# Substitutions in a nanobody directed at transcription elongation factor 1 homolog

The target was transcription elongation factor 1 homolog from Ustilaginomycotina, or possibly one domain of it. The modelled site combined a helical face with an adjoining strand and loop, and was rich in aspartates.

Target sequence: MGKRKKSTRQPGAGKAKTPPLDTVFTCLFCNHDKAVSCKIDDKARIGYLSCKICGQKFSADTDTLSQPIDVYSYVDVAGQDA

Starting nanobody (VHH) sequence: QVQLVESGGGLVQPGGSLRLSCVASGFVDSSKYVDFLGWFRQAPGKEREGLSRIQLKYPYSTSYSDSVKGRFTISRDNAKNTVYLQMNSLKPEDTAVYYCARQLYGRSRSGDIDYWGQGTQVTVSS

Predicted starting complex, target first:
């Protein structure tokens, strides 16, 4: 029974067809692999994170050098205190 | 406390290459922030622009501005707290002072520059 949040894990072996790598991640709350996607709205300079399994959603400020994985890192460090 | 020391600048001909180094010291590792080392540059009479950065902890993400993507490569040596910028296919418009900077993201920080290095001059001219 793994209720505690764990360190980030990489997704398992691939599926039949996937989009470009590095934009889906393991959910920090429900631990499902490839469940989290991160997106950046360049105009608003806001990054969004959502889990398709448990429905958790977050947002964080970004800049022109931010990538989707940076949004994931933001939530990771913030969640360690919550 | 934190010190950032750049090196590797100089004079190079168009099409040439240079490798910049940024040695960081005095960093206090913290789980509260996403910690980047980045490269910026400022040409005379222009604003300082961000070029590339690398996250100092997992996942060690890297990013590049459109102006240098494909020509510049950032890398790091964890054990030495050193970040490198390999600059290939240099052009006269790459002439600038290049700065290393520590950049933090977190709950109360949205990419604030915590420290700047002193800069190293890169000149691309025939």
């Amino acid at each position: 029974m793994g209720k505690r949040k764990k360190s980030t894990r990489q997704p398992g072996a691939g599926k039949a067809k996937t989009p470009p790598l590095d934009t889906v991640f393991t959910c920090l709350f429900c631990n499902h692999d490839k469940a989290v996607s991160c997106k950046i709205d360049d105009k608003a300079r806001i990054g969004y994170l959502s889990c398709k399994i448990c429905g958790q959603k977050f947002s964080a400020d970004t800049d022109t050098l931010s990538q989707p994985i940076d949004v994931y890192s933001y939530v990771d460090v913030a969640g360690q205190d919550a | 406390q934190v010190q950032l020391v750049e090196s590797g600048g100089g004079l190079v001909q168009p099409g040439g290459s240079l490798r910049l180094s940024c040695v960081a010291s005095g960093f206090v590792d913290s789980s509260k922030y996403v910690d980047f080392l980045g490269w910026f540059r400022q040409a005379p009479g222009k604003e300082r622009e961000g070029l590339s950065r690398i996250q100092l902890k997992y996942p060690y993400s890297t990013s590049y501005s459109d102006s240098v993507k494909g020509r510049f490569t950032i890398s790091r040596d964890n054990a030495k707290n050193t970040v490198y910028l390999q600059m290939n296919s240099l052009k006269p418009e790459d002439t600038a002072v290049y700065y290393c900077a520590r950049q933090l993201y977190g709950r109360s920080r949205s990419g604030d520059i915590d420290y700047w290095g002193q800069g190293t001059q890169v000149t691309v001219s025939s």

All structures and all effects on binding were computed, not measured. Residues are numbered sequentially along each chain, not by an antibody scheme.

In the starting binder, V34 of CDR1 lay against target S73, Y74 and V77, and F36 against target D70. R53 of CDR2 formed a salt bridge with target D63, which also hydrogen-bonded to Q103 and Y105 of CDR3. A script chose the substitutions, applying each set to the best design so far.

## Variant 1: T62N, G106Y

With T62N and G106Y, predicted association was on par with the starting design, which was retained. Binder position 62 lost its backbone hydrogen bond to target Q67, and Y106 found no steady partner. The pose shifted, and new hydrogen bonds from binder Q55 to target D70 and S73 may have offset contacts lost by binder P59, S61 and Q103.

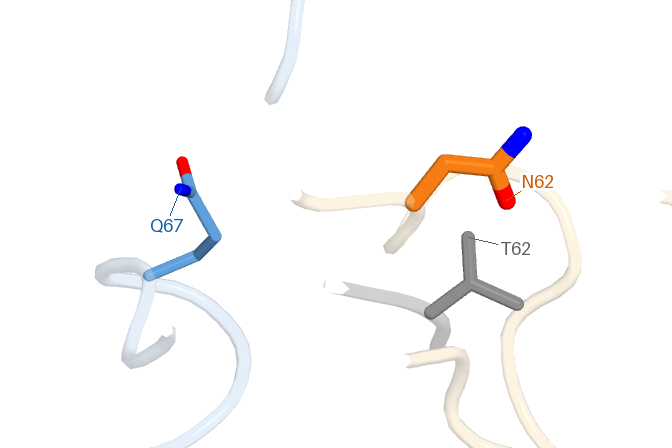
T62N beside target Q67, with the old side chain gray, the new one orange and target residues blue. In every panel, a dashed line is a polar contact in that particular model; some don't hold up in repeat predictions, and the text doesn't count them.

## Variant 2: V34H, Y58T

Predicted affinity was compromised by V34H and Y58T. The binder could not be placed reliably. Its Y58 had made no steady contact, so a larger, polar histidine replacing valine against target S73, Y74 and V77 was the likelier cause.

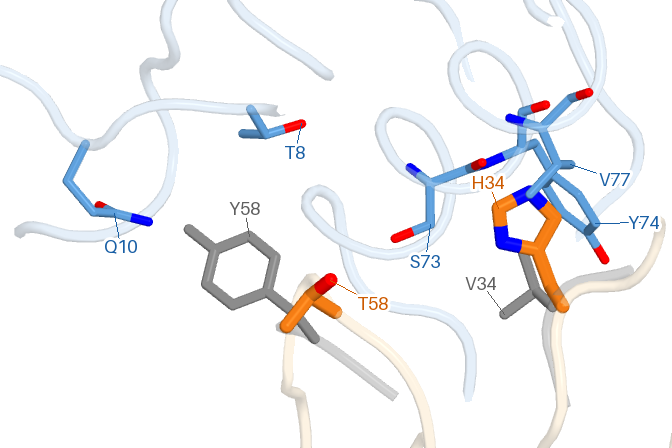
V34H and Y58T superposed on the earlier pose, with target T8, Q10, S73, Y74 and V77.

## Variant 3: F36Y, Y105R

The F36Y, Y105R variant was predicted to be a greatly improved binder, and both substitutions were carried forward. Binder Y36 still rested on target D70 and now hydrogen-bonded to target D70 and Y74, as its added hydroxyl allowed. Binder R105 stayed against target Y74 and brought positive charge to an acidic site, though the hydrogen bond to target D63 was lost.

Elsewhere, binder Q55 gained a hydrogen bond to target D70 and binder R107 one to the backbone of target S59, while binder S61, Q103 and S110 lost theirs. Neither substitution could be credited alone.

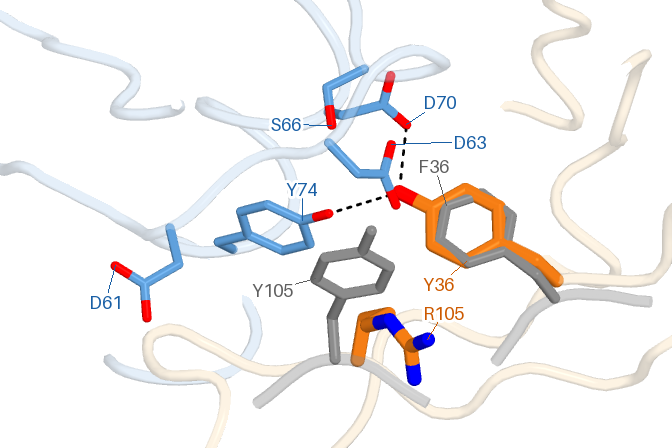
Y105R and F36Y with target D61, D63, S66, D70 and Y74.

## Variant 4: S31D, R107K, S108N

Once S31D, R107K and S108N were introduced, binding was expected to fall far below the best design so far. No dependable pose emerged. Binder R107 had lain along the target strand from F58 to D61, whereas binder S31 and S108 only grazed the target. Lysine may have fitted that strand poorly, or the added aspartate may have been repelled by the acidic site.

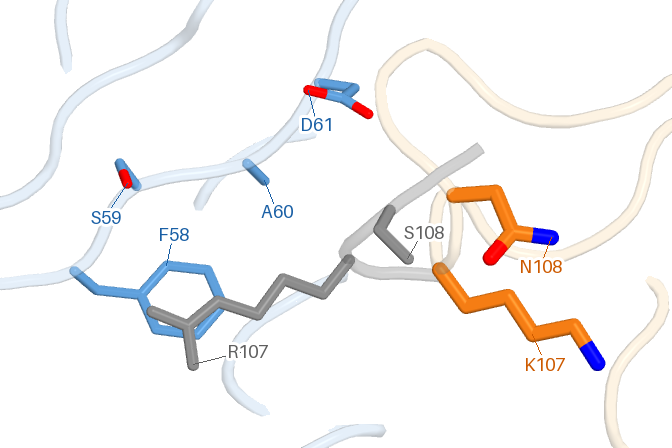
R107K and S108N superposed on the earlier pose, with target F58, S59, A60 and D61.

## Variant 5: R105K, G106T, R107Y

For the binder carrying R105K, G106T and R107Y in CDR3, predicted association was favored over variant 3, making this the best design so far. Binder K105 formed a salt bridge with target D63 while staying against target Y74, suggesting that lysine placed its charge better than arginine. Binder Y107 kept the contact with target A60 and the backbone pairing with target D61, but not the contacts with target F58 and S59. Binder T106 only brushed target Y74. All three were carried forward.

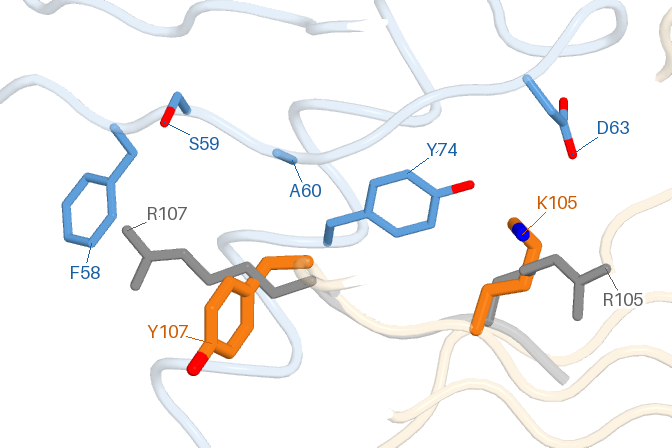
R107Y and R105K with target F58, S59, A60, D63 and Y74.

## Variant 6: Q55I, S61A, T106G

Computed affinity was severely compromised by Q55I, S61A and T106G. In CDR2, isoleucine could not reproduce the hydrogen bonds from Q55 to target D70 and S73, while A61 still met target I69. Glycine may also have loosened CDR3. New salt bridges from binder R53 and K57 to target D70 and D76, respectively, apparently did not compensate.

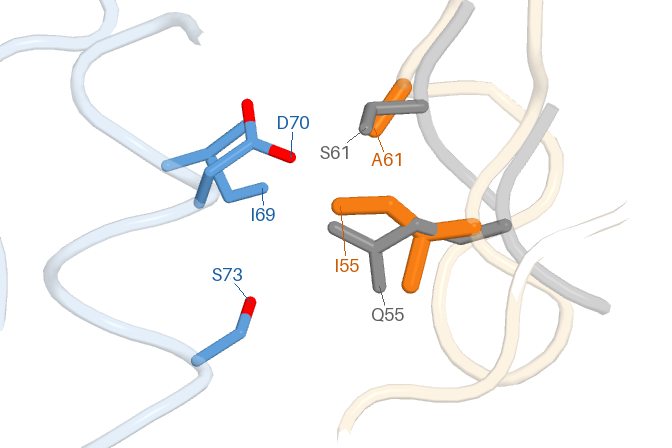
Q55I and S61A with target I69, D70 and S73.

## Variant 7: S108G, R109T

The S108G, R109T variant was predicted to be an impaired binder. R109 of CDR3 had rested on target D61 and made a backbone hydrogen bond to it; the short, uncharged threonine kept neither contact. Binder position 108 remained peripheral, although glycine may have added flexibility.

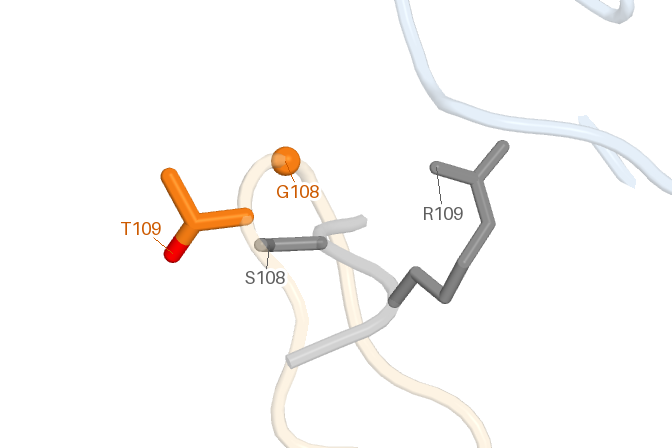
R109T and S108G, with the old binder superposed on the new pose and no target residue near enough to draw.

## Variant 8: Y36N, Y107I

With Y36N and Y107I, binding was expected to decrease sharply. Binder N36, probably too short, lost the tyrosine's hydrogen bonds and packing with target D70 and Y74. Binder I107 met target Y74 instead of pairing with the strand, so CDR1 and CDR3 each lost an anchor.

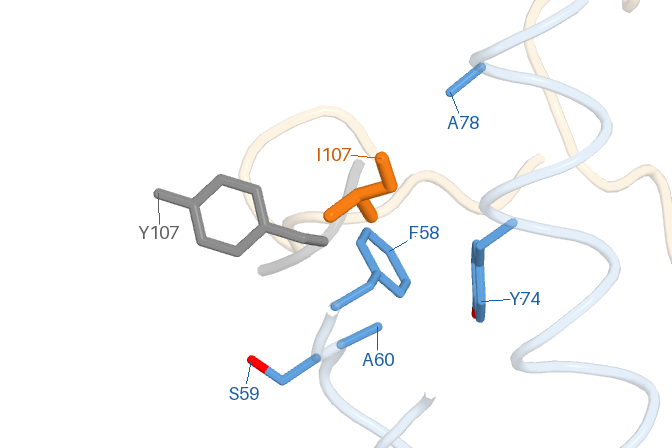
Y107I with target F58, S59, A60, Y74 and A78.

## Variant 9: S61K, T106I, Y107F

For the binder carrying S61K, T106I and Y107F, modelled association was strongly disfavored. Local contacts did not explain this: binder K61 and I106 kept their neighbors, and F107 preserved the strand pairing while adding target F58 and A78. The cost may have been indirect, as hydrogen bonds from binder Q55 to target D70 and from binder T62 to target Q67 disappeared.

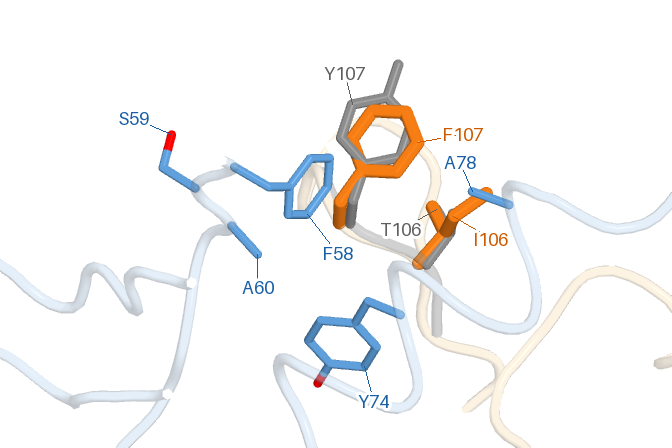
Y107F and T106I with target F58, S59, A60, Y74 and A78.

## Variant 10: Y36H, P59V, Y107V

Predicted affinity was reduced by Y36H, P59V and Y107V. Binder H36 hydrogen-bonded to target Y74 but no longer reached target D70, and V59 of CDR2 lost the proline's contact with target I69. Binder V107 kept the backbone pairing with target D61, which therefore did not require an aromatic ring.

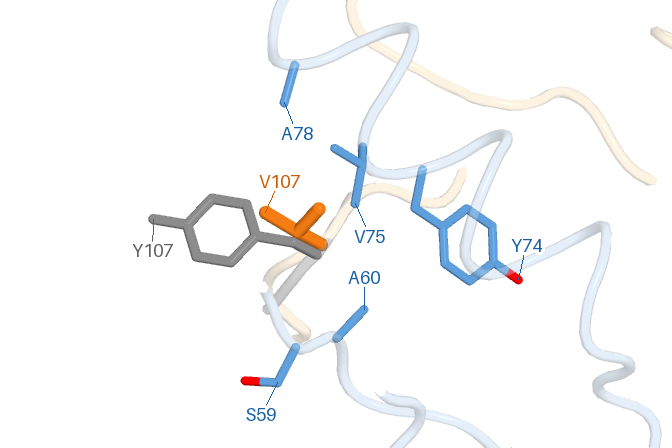
Y107V with target S59, A60, Y74, V75 and A78.

## Variant 11: K32Y, K105W, S108N

The computed verdict on K32Y, K105W and S108N was a greatly impaired binder. The salt bridges from binder K32 to target D81 and from binder K105 to target D63 were both removed. Tryptophan spread over target D61, T62, D63 and Y74, and its bulk may explain why binder Y107 left the strand. Binder N108 made no steady contact.

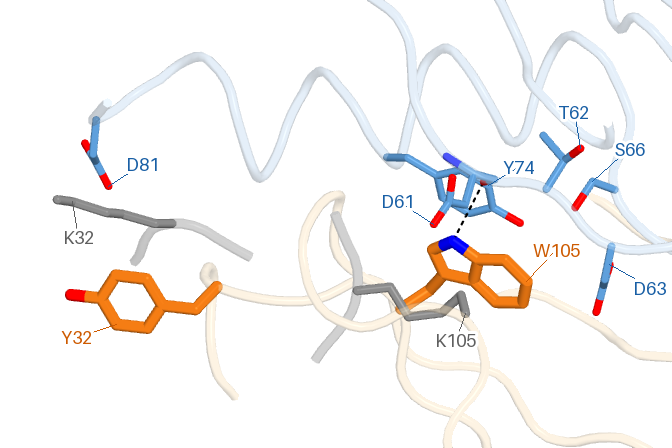
K105W and K32Y with target D61, T62, D63, S66, Y74 and D81.

## Variant 12: K32R, K105R

Once K32R and K105R were introduced, binding was expected to decrease. Charge was conserved, yet the salt bridges to target D81 and D63 were lost. Binder R105 hydrogen-bonded to the backbone of target D61 instead, while binder Y107 and R109 lost their bonds to that residue, suggesting competition for the strand.

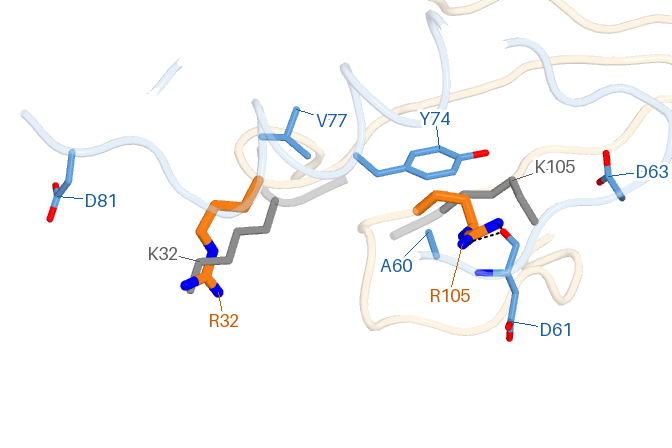
K105R and K32R with target A60, D61, D63, Y74, V77 and D81.

## Variant 13: S61A, K105R

With S61A and K105R, predicted association was disfavored relative to the best design so far. Binder A61 only grazed target I69. Binder R105 again exchanged target D63 for the backbone of target D61, and binder Y107 again left the strand. This recurrence with binder K32 intact pointed to K105R as the source of the rearrangement.

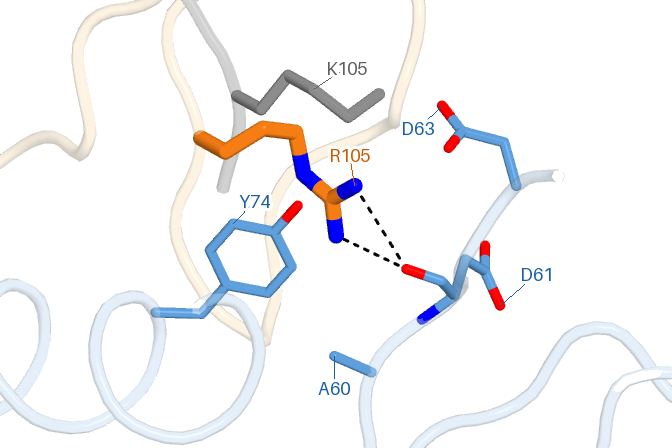
K105R with target A60, D61, D63 and Y74.

## Variant 14: Q55I, S61A

Modelled affinity was compromised by Q55I and S61A. Binder A61 stayed against target I69, but nonpolar I55 lost the hydrogen bonds to target D70 and S73. The decline was milder than in variant 6, which differed only by T106G. Binder T106 thus appeared useful in that background despite scant contact, perhaps by restraining CDR3.

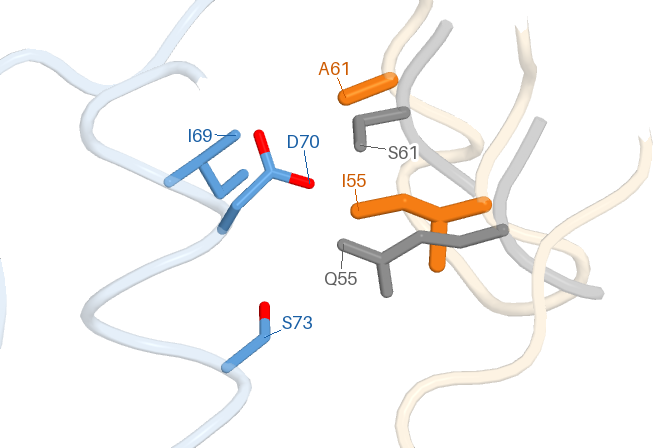
Q55I and S61A beside target I69, D70 and S73.

## Variant 15: Y33K, P59W, S108K

The Y33K, P59W, S108K variant was predicted to be an equivalent binder and was not carried forward. Binder W59 covered target Y72 as well as I69, while both new lysines stayed peripheral. The added packing and new hydrogen bonds to the target backbone may have balanced the bonds lost from binder Y36 to target Y74 and from binder R53 to target S66.

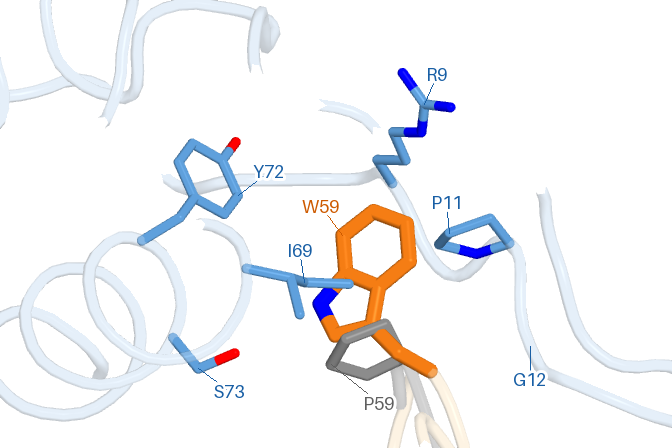
P59W with target R9, P11, G12, I69, Y72 and S73, the old binder superposed on the new pose.

## Variant 16: V34M, R53V, Q55S

With V34M, R53V and Q55S, binding was expected to drop steeply. The pose was uncertain, so only the former contacts offered clues. Valine could not replace the salt bridge from binder R53 to target D63, serine may have been too short to bridge target D70 and S73, and methionine may have crowded the helix.

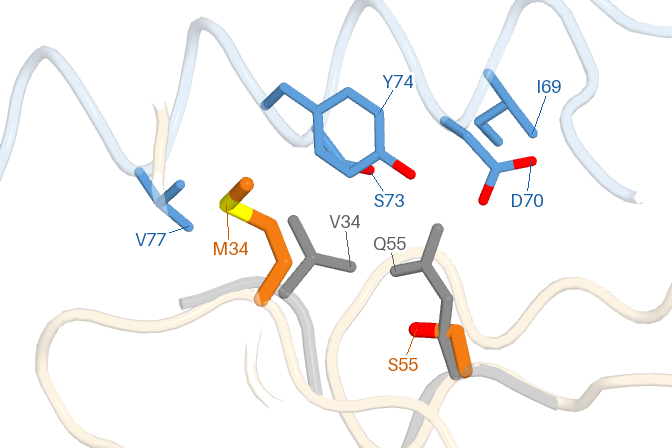
V34M and Q55S superposed on the earlier pose, with target I69, D70, S73, Y74 and V77.

## Variant 17: Y36H, R53K, S61R

For the binder carrying Y36H, R53K and S61R, predicted association was strongly disfavored. No reliable placement was found. Lysine kept the charge of binder R53 but perhaps not its ability to engage target D63, L65 and S66 together. Histidine had already missed target D70 in variant 10, and arginine added bulk near target I69.

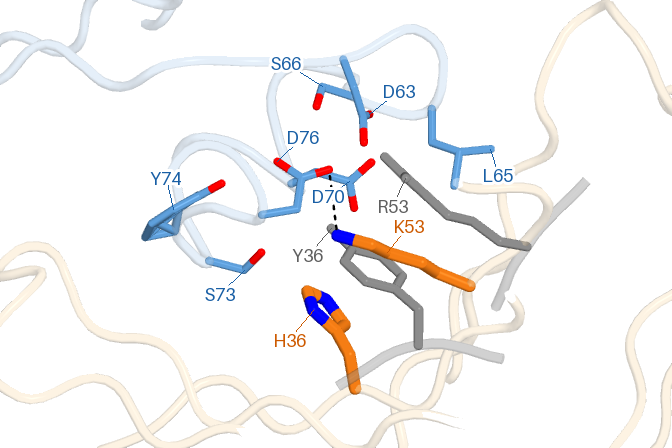
R53K and Y36H with target D63, L65, S66, D70, S73, Y74 and D76.

## Variant 18: R53F, K105N

Predicted affinity was severely reduced by R53F and K105N. The complex could not be modelled with confidence. Both binder side chains that had formed salt bridges with target D63 were now neutral, plausibly leaving that carboxylate without a countercharge.

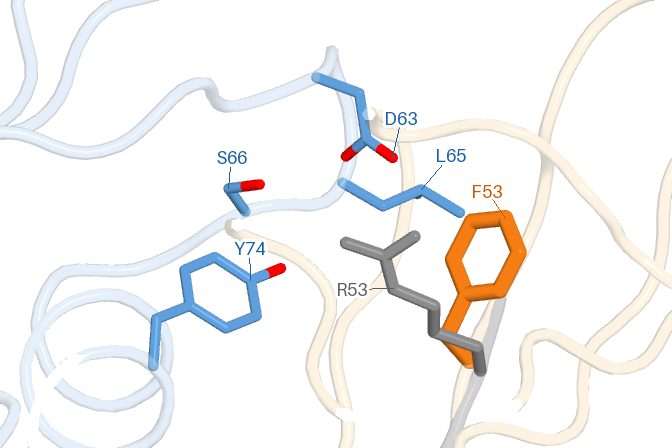
R53F superposed on the earlier pose, with target D63, L65, S66 and Y74.

## Variant 19: K32G, Q55L, S108T

The computed verdict on K32G, Q55L and S108T was an impaired binder. Glycine removed the CDR1 salt bridge to target D81, and binder L55 settled against target I69 instead of hydrogen-bonding to target D70 and S73. Binder T108 remained peripheral, while binder Y36 and P59 lost packing. The new hydrophobic contact apparently did not repay these losses.

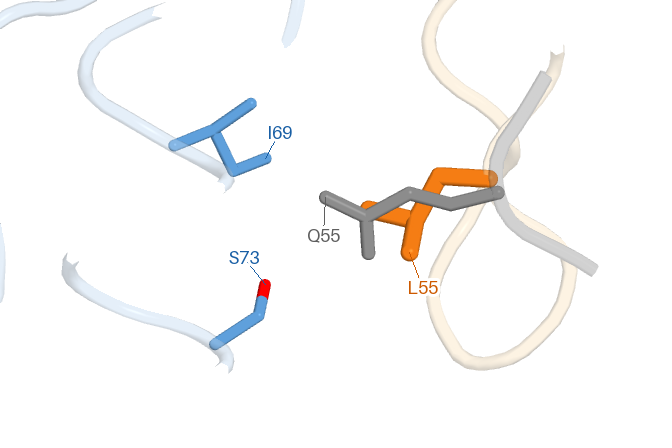
Q55L with target I69 and S73, the old binder superposed on the new pose.

## The resulting design and the target's preferences

Variant 5 was the best overall, carrying F36Y, Y105K, G106T and R107Y relative to the start. It was predicted to bind far better than the starting design, with moderate confidence in its modelled interface.

Final sequence: QVQLVESGGGLVQPGGSLRLSCVASGFVDSSKYVDYLGWFRQAPGKEREGLSRIQLKYPYSTSYSDSVKGRFTISRDNAKNTVYLQMNSLKPEDTAVYYCARQLKTYSRSGDIDYWGQGTQVTVSS

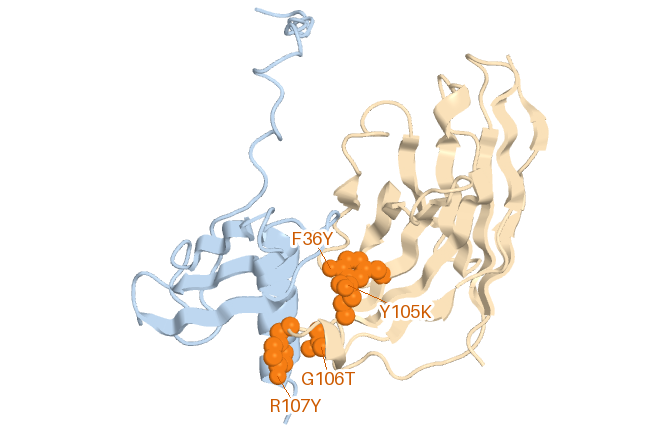
The whole final complex, with the target pale blue, the binder pale orange and side chains differing from the start as orange spheres.

Because substitutions came in groups, preferences at individual positions remained inferences. Against the target helix, the predictions favored a compact hydrophobic valine at binder position 34, tyrosine at 36 to hydrogen-bond with target D70 and Y74, and glutamine at 55 to bridge target D70 and S73. They also favored precisely placed positive charges: binder R53 and K105 at target D63, and binder K32 at target D81. Along the strand, they favored backbone hydrogen bonds from binder Y107 and R109 to target D61, possibly supported by binder T106. Several side chains at binder position 107 preserved that pairing, although it did not guarantee a good outcome.

The predictions disfavored variants that shortened binder residue 36, made residue 55 aliphatic, or replaced R53 or K105. Even exchanges between lysine and arginine at the salt bridges accompanied predicted losses, suggesting that this acidic site required the appropriate reach and shape as well as positive charge.